# Minibinder variants against an Oxalobacteraceae MCP-signal associated domain

Target, the MCP-signal associated domain from Oxalobacteraceae: MFKIFSFLKSGSRTDNVPDLANNQIQEKVARDLDVKSAVLAHENWKLRLTAYLSDQSTENLRPEVICFDDRCDLGKWLHGDAKQCFGDHPRFQSLVGEHKNFHYHASNVVSLKMQGKKEKAELLLNSEFQKCSERVISMLNELGDETVVAQ

Starting minibinder: GLSDAFKELGVKAAVAAVEEAKDSDDLEDKIKQIVQMLKGLLEDDEDLEEFIEFIEEAKEEAAEEAEKTGNEDLEVVFQVLEIELKFLKASQ

Modelled complex:
């Protein structure tokens, strides 16, 4: 069970006096993330890196900032209010870890290409990066399914 | 040997950490991410030794600049990098 989203799966109102304000804050923070946009942005990384490795891109990719996991909208959410609300939840911690690995691998693909190690970059893109990307996107899709149910 | 592109990446990453960090806790987190990135790209002991020597030189230059400007952030990044790379070397 995805513990960080357990309050979204409650069918009954849990408006009892204790914790009512905390539940409302958690619900707001969970909905602040635009999950569909986050999925698209992270899916787009595979395409951007593929074009970069094939010299079909004019994009100036900078591995020294790509490795930072707090610049994208998902990263801002994970390191912002969501961390305060959900930071102790094992599934939130897993999402943070996989997203950090996503940026780590994306950065390394670029760095390997810049060092003339294109074959190693292609291997990384299609192995560890791909596995990590699939895990991040799967977790985001699960989050999106949980937040859309009431609407 | 260790490529000039890799050495340049190390310097650019240290500068990016200083420029991007919001506070001292965030700087520490960014240093950890840089360390992980650079350690993952180093494949053999000769390149590791060469990079440690390069980082020692960069740290000394950053220390001189810190004395002039009063800003020690870049020196701290190179110091942590040096420590982590030496630990990696010792564990091999």
């Amino acid at each position: 069970m995805f513990k960080i989203f357990s309050f979204l799966k409650s069918g009954s109102r849990t408006d009892n006096v204790p914790d009512l304000a905390n539940n409302q804050i958690q619900e707001k923070v969970a909905r602040d993330l635009d999950v569909k946009s986050a999925v698209l942005a992270h899916e787009n990384w595979k395409l951007r890196l593929t074009a970069y490795l094939s010299d079909q891109s004019t994009e100036n990719l900078r591995p020294e900032v790509i490795c930072f996991d707090d610049r994208c909208d998902l990263g801002k959410w994970l390191h912002g209010d969501a961390k305060q609300c959900f930071g102790d939840h094992p599934r939130f911690q897993s999402l943070v870890g996989e997203h950090k690995n996503f940026h780590y691998h994306a950065s390394n693909v670029v760095s390997l290409k810049m060092q003339g190690k294109k074959e190693k970059a292609e291997l990384l893109l299609n192995s560890e990066f791909q596995k990590c990307s699939e895990r991040v996107i799967s977790m985001l899709n699960e989050l999106g399914d949980e937040t859309v149910v009431a609407q | 040997g260790l490529s000039d592109a890799f050495k340049e990446l190390g310097v650019k990453a240290a500068v990016a950490a200083v420029e991007e960090a919001k506070d001292s806790d965030d700087l520490e987190d960014k240093i950890k991410q840089i360390v992980q990135m650079l350690k993952g790209l180093l494949e053999d002991d000769e390149d590791l030794e060469e990079f440690i020597e390069f980082i020692e030189e960069a740290k000394e230059e950053a220390a001189e600049e810190a004395e002039k400007t009063g800003n020690e952030d870049l020196e701290v990044v190179f110091q942590v990098l040096e420590i982590e790379l030496k630990f990696l070397k010792a564990s091999q």

All structures and binding changes described here were predicted by computation, and none was observed experimentally.

## Variant 1: K12Y/A13H/Q33Y/I34M

In binder helix 1, Lys12 lay against target Glu64, and Ala13 grazed Glu64 and Phe68. In helix 2, Gln33 and Ile34 both touched target Phe68, and Gln33 hydrogen-bonded to Asp69 and the Cys67 backbone.

The combination was a heavy loser for predicted binding, and the starting design remained the running best. No reliable bound arrangement emerged. Crowding by larger side chains and loss of the Gln33 hydrogen bonds were plausible causes, but could not be separated.

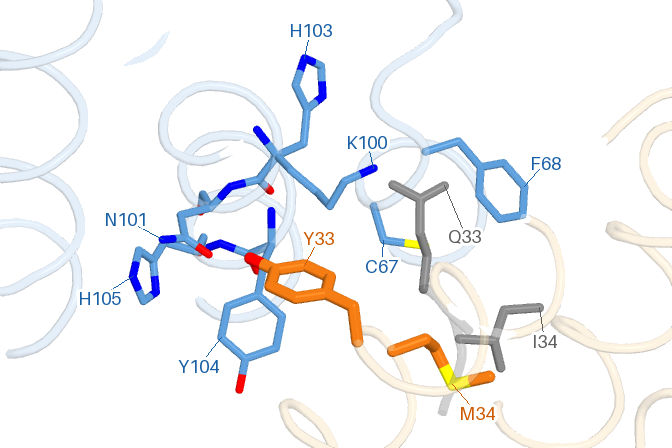
Q33Y and I34M overlaid on the earlier design's pose near target Cys67, Phe68 and Tyr104, with old side chains gray, new ones orange and target residues blue. These views use one predicted model apiece and draw its polar contacts as dashes; a bond that most other predictions lack is treated as absent in the text.

## Variant 2: E20F

Glu20, in binder helix 1, rested against target Phe68 and formed a salt bridge with Arg71.

Once E20F was made, the modelled interaction was strengthened, and this variant became the running best. Phe20 contacted target Val65, Phe68 and Arg71. Elsewhere, binder Ala13 settled against target Glu64, while Phe6 lost target Gln115 and Ala16 lost Phe68. A ring of this size probably covered the nonpolar patch well enough to outweigh the lost salt bridge.

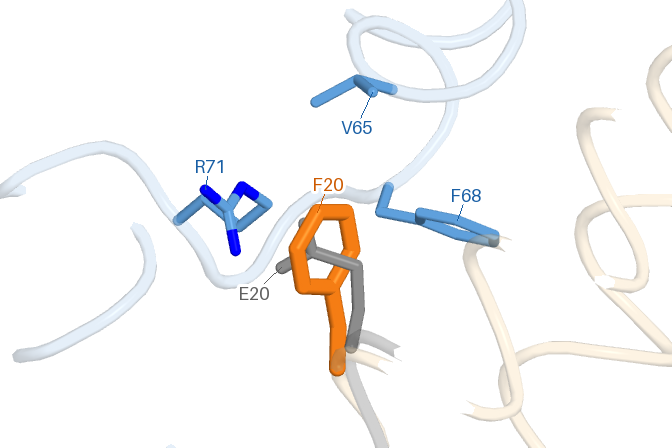
E20F with target Val65, Phe68 and Arg71.

## Variant 3: L9Y/M37A/K68E/L74Y

Binder Leu9 (helix 1) sat against target Pro63 and Glu64, and Met37 (helix 2) against target Cys67. Binder Lys68 (helix 3) and Leu74 (helix 4) had no persistent target contacts.

Were the binder to take on these mutations, the expected result would be a large loss of binding, so none was retained. The complex could not be modelled with confidence. Enlarging Leu9 or truncating Met37 may have spoiled the nonpolar fit, although neither change was isolated.

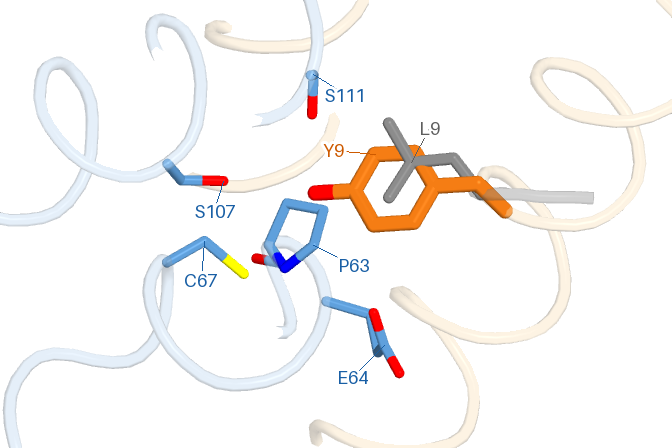
L9Y superimposed on the earlier design's pose, with target Pro63, Glu64, Cys67, Ser107 and Ser111.

## Variant 4: L42F

Leu42, in the loop after binder helix 2, made no lasting contact with the target.

The predicted effect of L42F on binding was favorable, and it joined E20F in the running best. Phe42 did not engage the target either. Binder Phe6 regained target Gln115, while a salt bridge between binder Lys22 and target Asp70 disappeared. The benefit may have arisen indirectly, through packing within the binder.

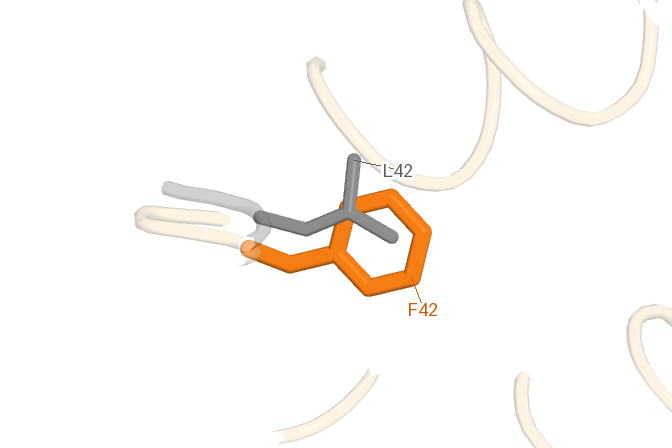
L42F, with no target residue near enough to be drawn.

## Variant 5: D4E

Asp4, at the start of binder helix 1, lay outside the interface.

Checked in silico, D4E appeared to leave binding about level and was not kept. Glu4 preserved the charge and likewise stayed clear of the target.

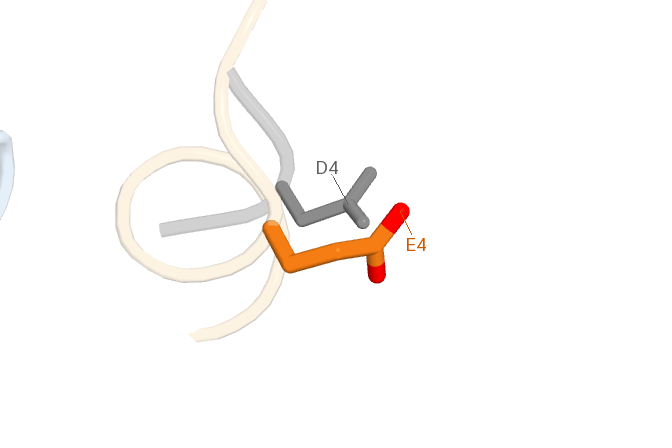
D4E, with no target residue in drawing range.

## Variant 6: F87R

Phe87, in binder helix 4, had no stable contact with the target.

Adding F87R was expected to make binding no different, and the running best stood. Arg87 found no target partner, which probably explained why so sharp a chemical change mattered so little.

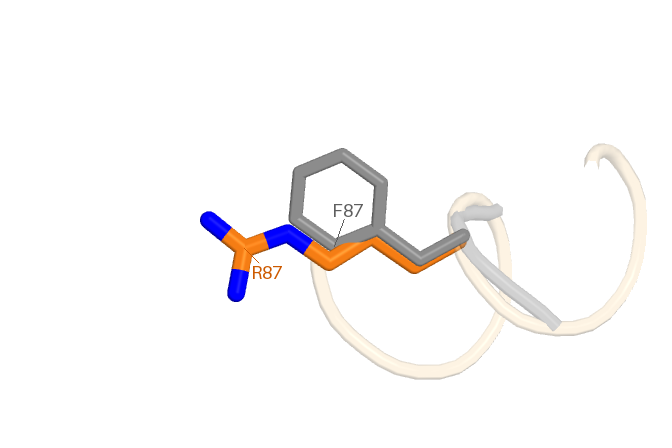
F87R, with no target residue close enough to show.

## Variant 7: A13I

In the running best, Ala13 of binder helix 1 lay against target Glu64.

A13I was judged severely harmful to predicted binding and was discarded. The model gave no dependable placement on the target. A β-branched side chain probably could not fit where a methyl group had sufficed, consistent with the result for variant 1, which included His13.

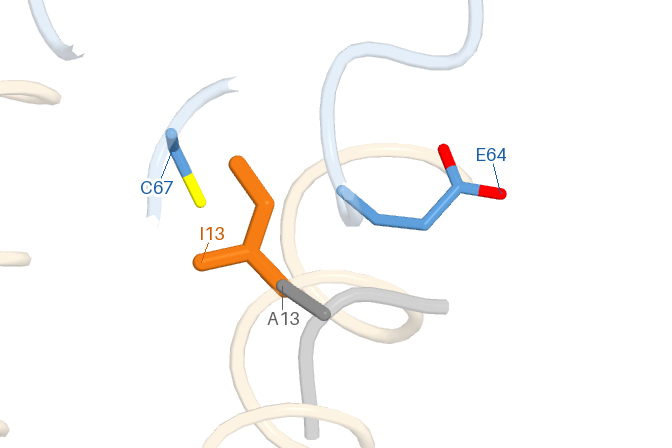
A13I with target Glu64 and Cys67.

## Variant 8: S3D/A5Y/L9I/L41M

Near the binder's N-terminus, Ser3 brushed target Gln115 and Ala5 rested against it. Leu9 contacted target Pro63 and Glu64, while Leu41, in helix 2, lay across target Asn108, Ser111 and Leu112.

With these mutations, the modelled interaction was undermined, and the running best was unchanged. Asp3 was out of contact, whereas Tyr5 hydrogen-bonded to target Ser111 and touched Met114 and Gln115. Ile9 kept only Glu64, and Met41 exchanged the partners of Leu41 for Gln115. Binder Met37 gained target Pro63 but lost a backbone hydrogen bond with Asn108. The new contacts may not have compensated for those of the two leucines, though no single mutation could be blamed.

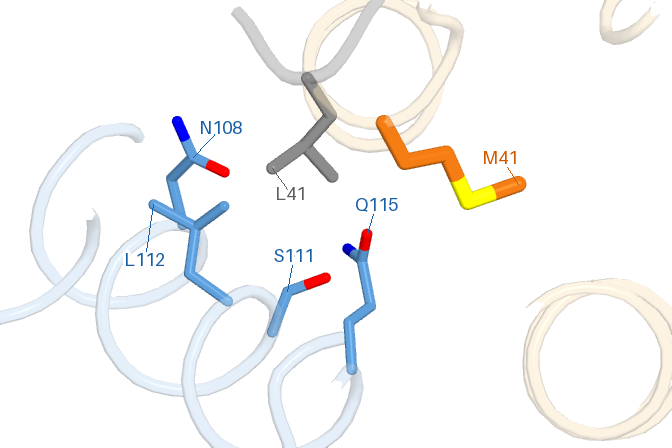
L41M with target Asn108, Ser111, Leu112 and Gln115.

## Variant 9: G40V

Gly40, late in binder helix 2, only skimmed target Asn108.

Substituting valine was predicted to bring essentially no change in binding, and Gly40 was retained. Val40 reached target Asn108 and Leu112, and binder Ala16, Lys22 and Gln33 gained contacts with target Phe68, Asp70 and Cys67, respectively. Loss of the backbone hydrogen bond between binder Met37 and target Asn108 may have offset these additions.

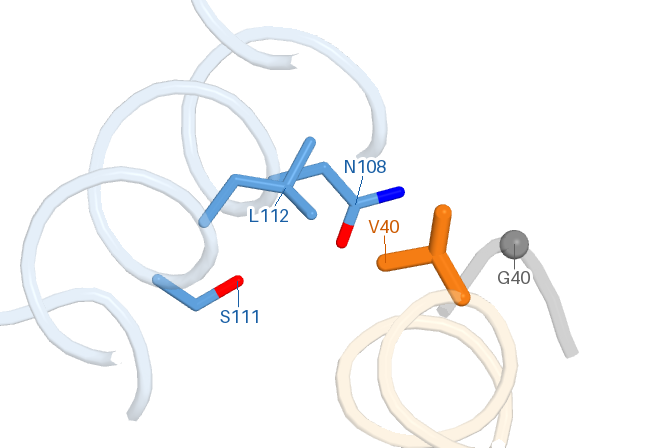
G40V with target Asn108, Ser111 and Leu112.

## Variant 10: A17Y

Ala17, in binder helix 1, made glancing contact with target Phe68.

The computed effect of A17Y on binding was strongly unfavorable, and it was not carried forward. No trustworthy complex was obtained. The light contact of alanine evidently did not signal room for a ring, and tyrosine probably crowded target Phe68 or the binder residues around it.

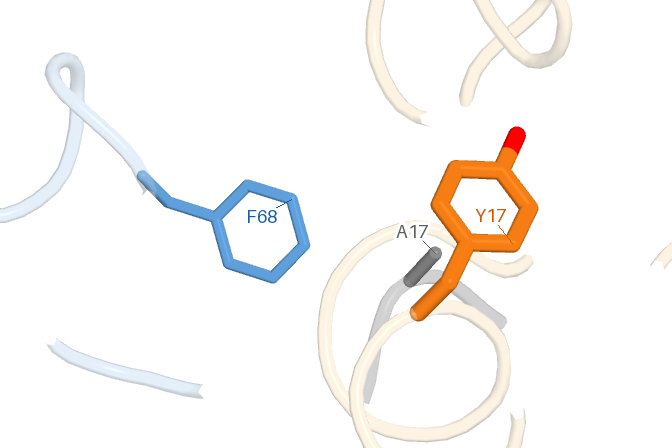
A17Y with target Phe68.

## Variant 11: Q36E/M37N/E43D/L48E

In binder helix 2, Gln36 lay against target Tyr104, and Met37 touched target Cys67 and made a backbone hydrogen bond with Asn108. Loop residue Glu43 formed salt bridges with target Lys117 and Lys120. Leu48, in helix 3, was away from the interface.

In silico, this set looked like a major downgrade in binding and was dropped. Its position on the target remained unresolved. As in variant 3, the long nonpolar Met37 had been removed, but the shorter reach of Asp43 or the added negative charges could also have contributed.

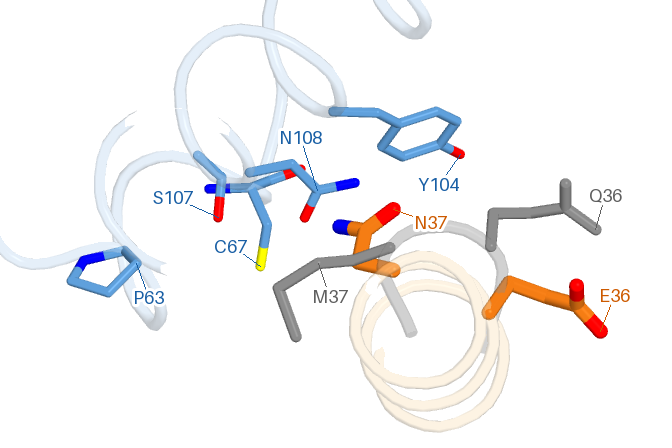
M37N and Q36E placed on the earlier design's pose, with target Pro63, Cys67, Tyr104, Ser107 and Asn108.

## Variant 12: G1M/S24E/E28R/K68E

None of binder Gly1 (N-terminus), Ser24 and Glu28 (helix 2) or Lys68 (helix 3) consistently touched the target.

Adding these mutations was expected to make binding tighter, and all four entered the running best. The new side chains also stayed off the target, although binder Gln33 gained a hydrogen bond to target Tyr104. Direct contacts at the mutated sites did not explain the gain, and no mutation could be credited individually. The presence of K68E suggested that it had not, by itself, caused the loss in variant 3.

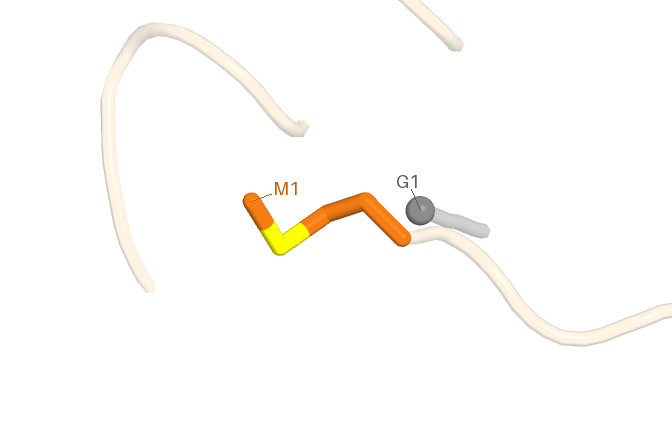
G1M, with no target residue near enough to appear.

## Variant 13: D4E

Binder Asp4 still had no target partner in the new running best.

On this background, D4E was rated neutral for predicted binding and was left out. Glu4 again made no sustained contact, so the extra methylene apparently offered nothing.

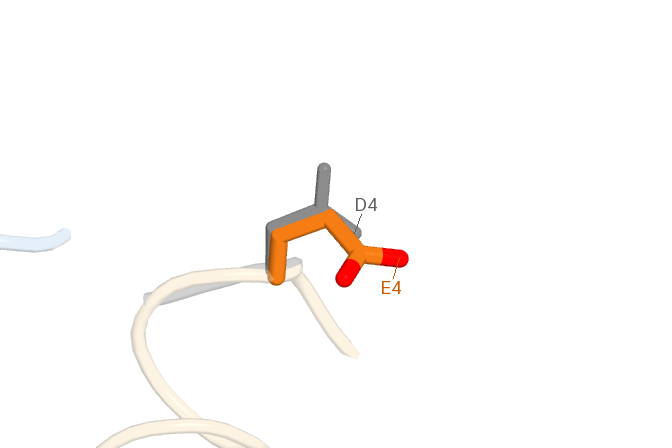
D4E, with the target too distant to be drawn.

## Variant 14: Q79S

Gln79, in binder helix 4, did not form part of the interface.

After Q79S, the modelled interaction was preserved at about the level of the running best, which kept glutamine. Ser79 was also out of contact, suggesting that side-chain length mattered little here.

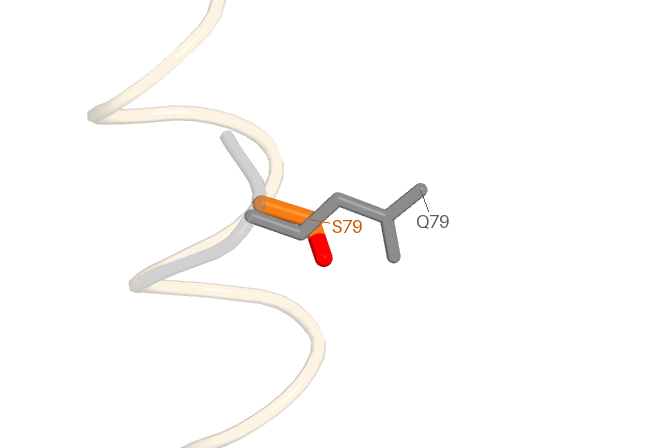
Q79S, with no target residue within drawing distance.

## Variant 15: F20W

At this stage, Phe20 of binder helix 1 lay against target Val65 and Arg71.

Taking on F20W was predicted to cause a large loss of binding, so phenylalanine stayed. Trp20 touched target Val65, Phe68 and Arg71, and binder Met37 gained target Tyr104. However, binder Gln33 lost both its contact with target Phe68 and its hydrogen bond to Asp69, and Phe6 lost Gln115. The larger indole probably shifted the binder, disrupting interactions that phenylalanine had allowed.

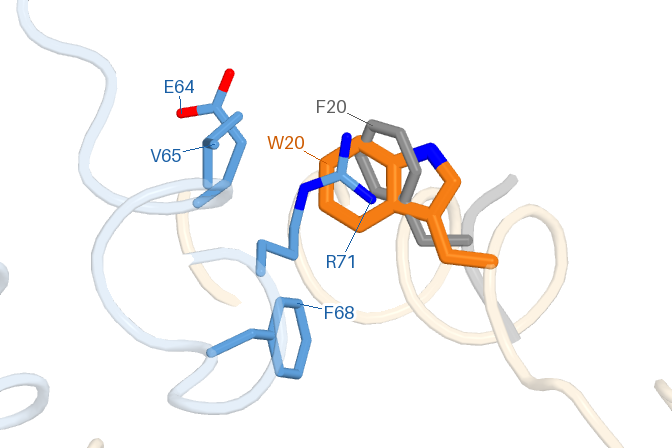
F20W with target Glu64, Val65, Phe68 and Arg71.

## Variant 16: F87R

Phe87 of binder helix 4 remained outside the interface in the running best.

The computed effect of F87R on binding was effectively null, and it was not adopted. As before, Arg87 did not engage the target, consistent with a tolerant position.

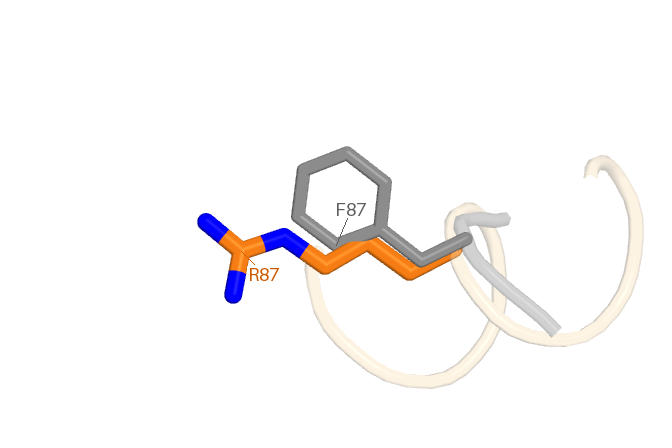
F87R, with no neighbouring target residue to show.

## Variant 17: I34V

Ile34, in binder helix 2, abutted target Phe68.

In silico, I34V looked about even for binding, and isoleucine was retained. Val34 still met target Phe68, and binder Ala17 now lay against that ring too. Either branched nonpolar side chain appeared sufficient.

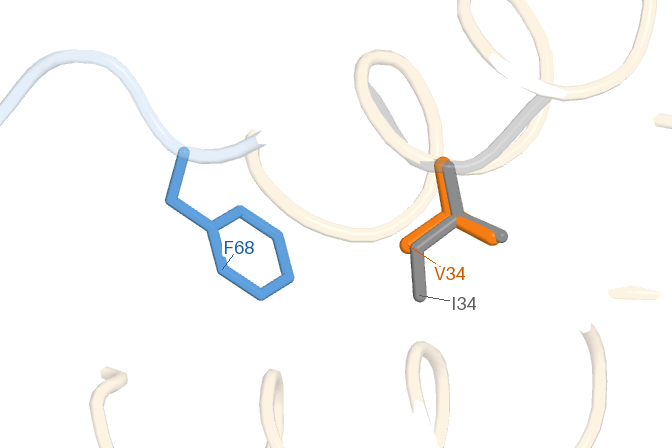
I34V with target Phe68.

## Variant 18: S3N

Ser3, in the binder's N-terminal loop, made marginal contact with target Gln115.

Introducing S3N was expected to leave binding much the same, and the running best stood. Asn3 touched Gln115 just as lightly, suggesting that neither polar side chain contributed much.

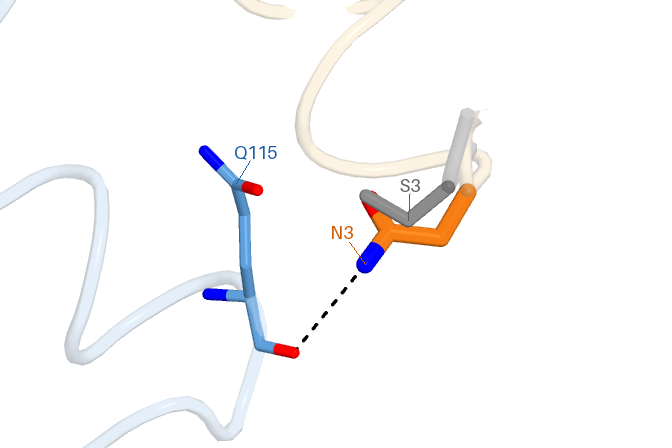
S3N with target Gln115.

## Final design

The best design overall was variant 12, which carried G1M/E20F/S24E/E28R/L42F/K68E. It was predicted to bind far better than the starting design, with a confidently modelled interface.

Final sequence: MLSDAFKELGVKAAVAAVEFAKDEDDLRDKIKQIVQMLKGLFEDDEDLEEFIEFIEEAKEEAAEEAEETGNEDLEVVFQVLEIELKFLKASQ

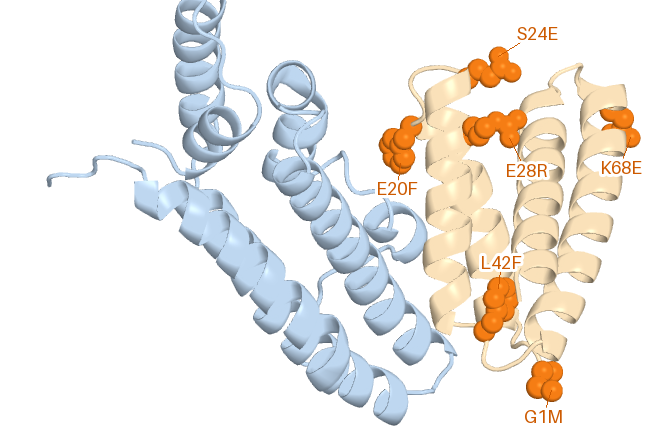
The final complex, with the target pale blue, the binder pale orange and side chains that differ from the start as orange spheres.

## What the predictions favored

Binder helices 1 and 2 carried the interface. At position 20, beside target Val65 and Arg71, the predictions favored phenylalanine over both glutamate and the bulkier tryptophan. They favored small residues at 13 and 17, near target Glu64 and Phe68, and accepted isoleucine or valine at 34 against Phe68.

The best models also kept nonpolar Leu9 against target Pro63, Met37 against Cys67, and Leu41 against Asn108, Ser111 and Leu112. Gln33 supplied hydrogen bonds to target Asp69 and Tyr104, while Lys30 paired with target Asp70 and Glu43 with Lys117 and Lys120. The case for these residues was less direct, because they were changed only in combination or, for Lys30, not at all. Away from the contact surface, Phe42 and the combined G1M/S24E/E28R/K68E were favored for uncertain reasons.

The predictions argued most clearly against extra bulk at 13, 17 and 20, and against gaining local contacts at the expense of the hydrogen bonds made by helix 2.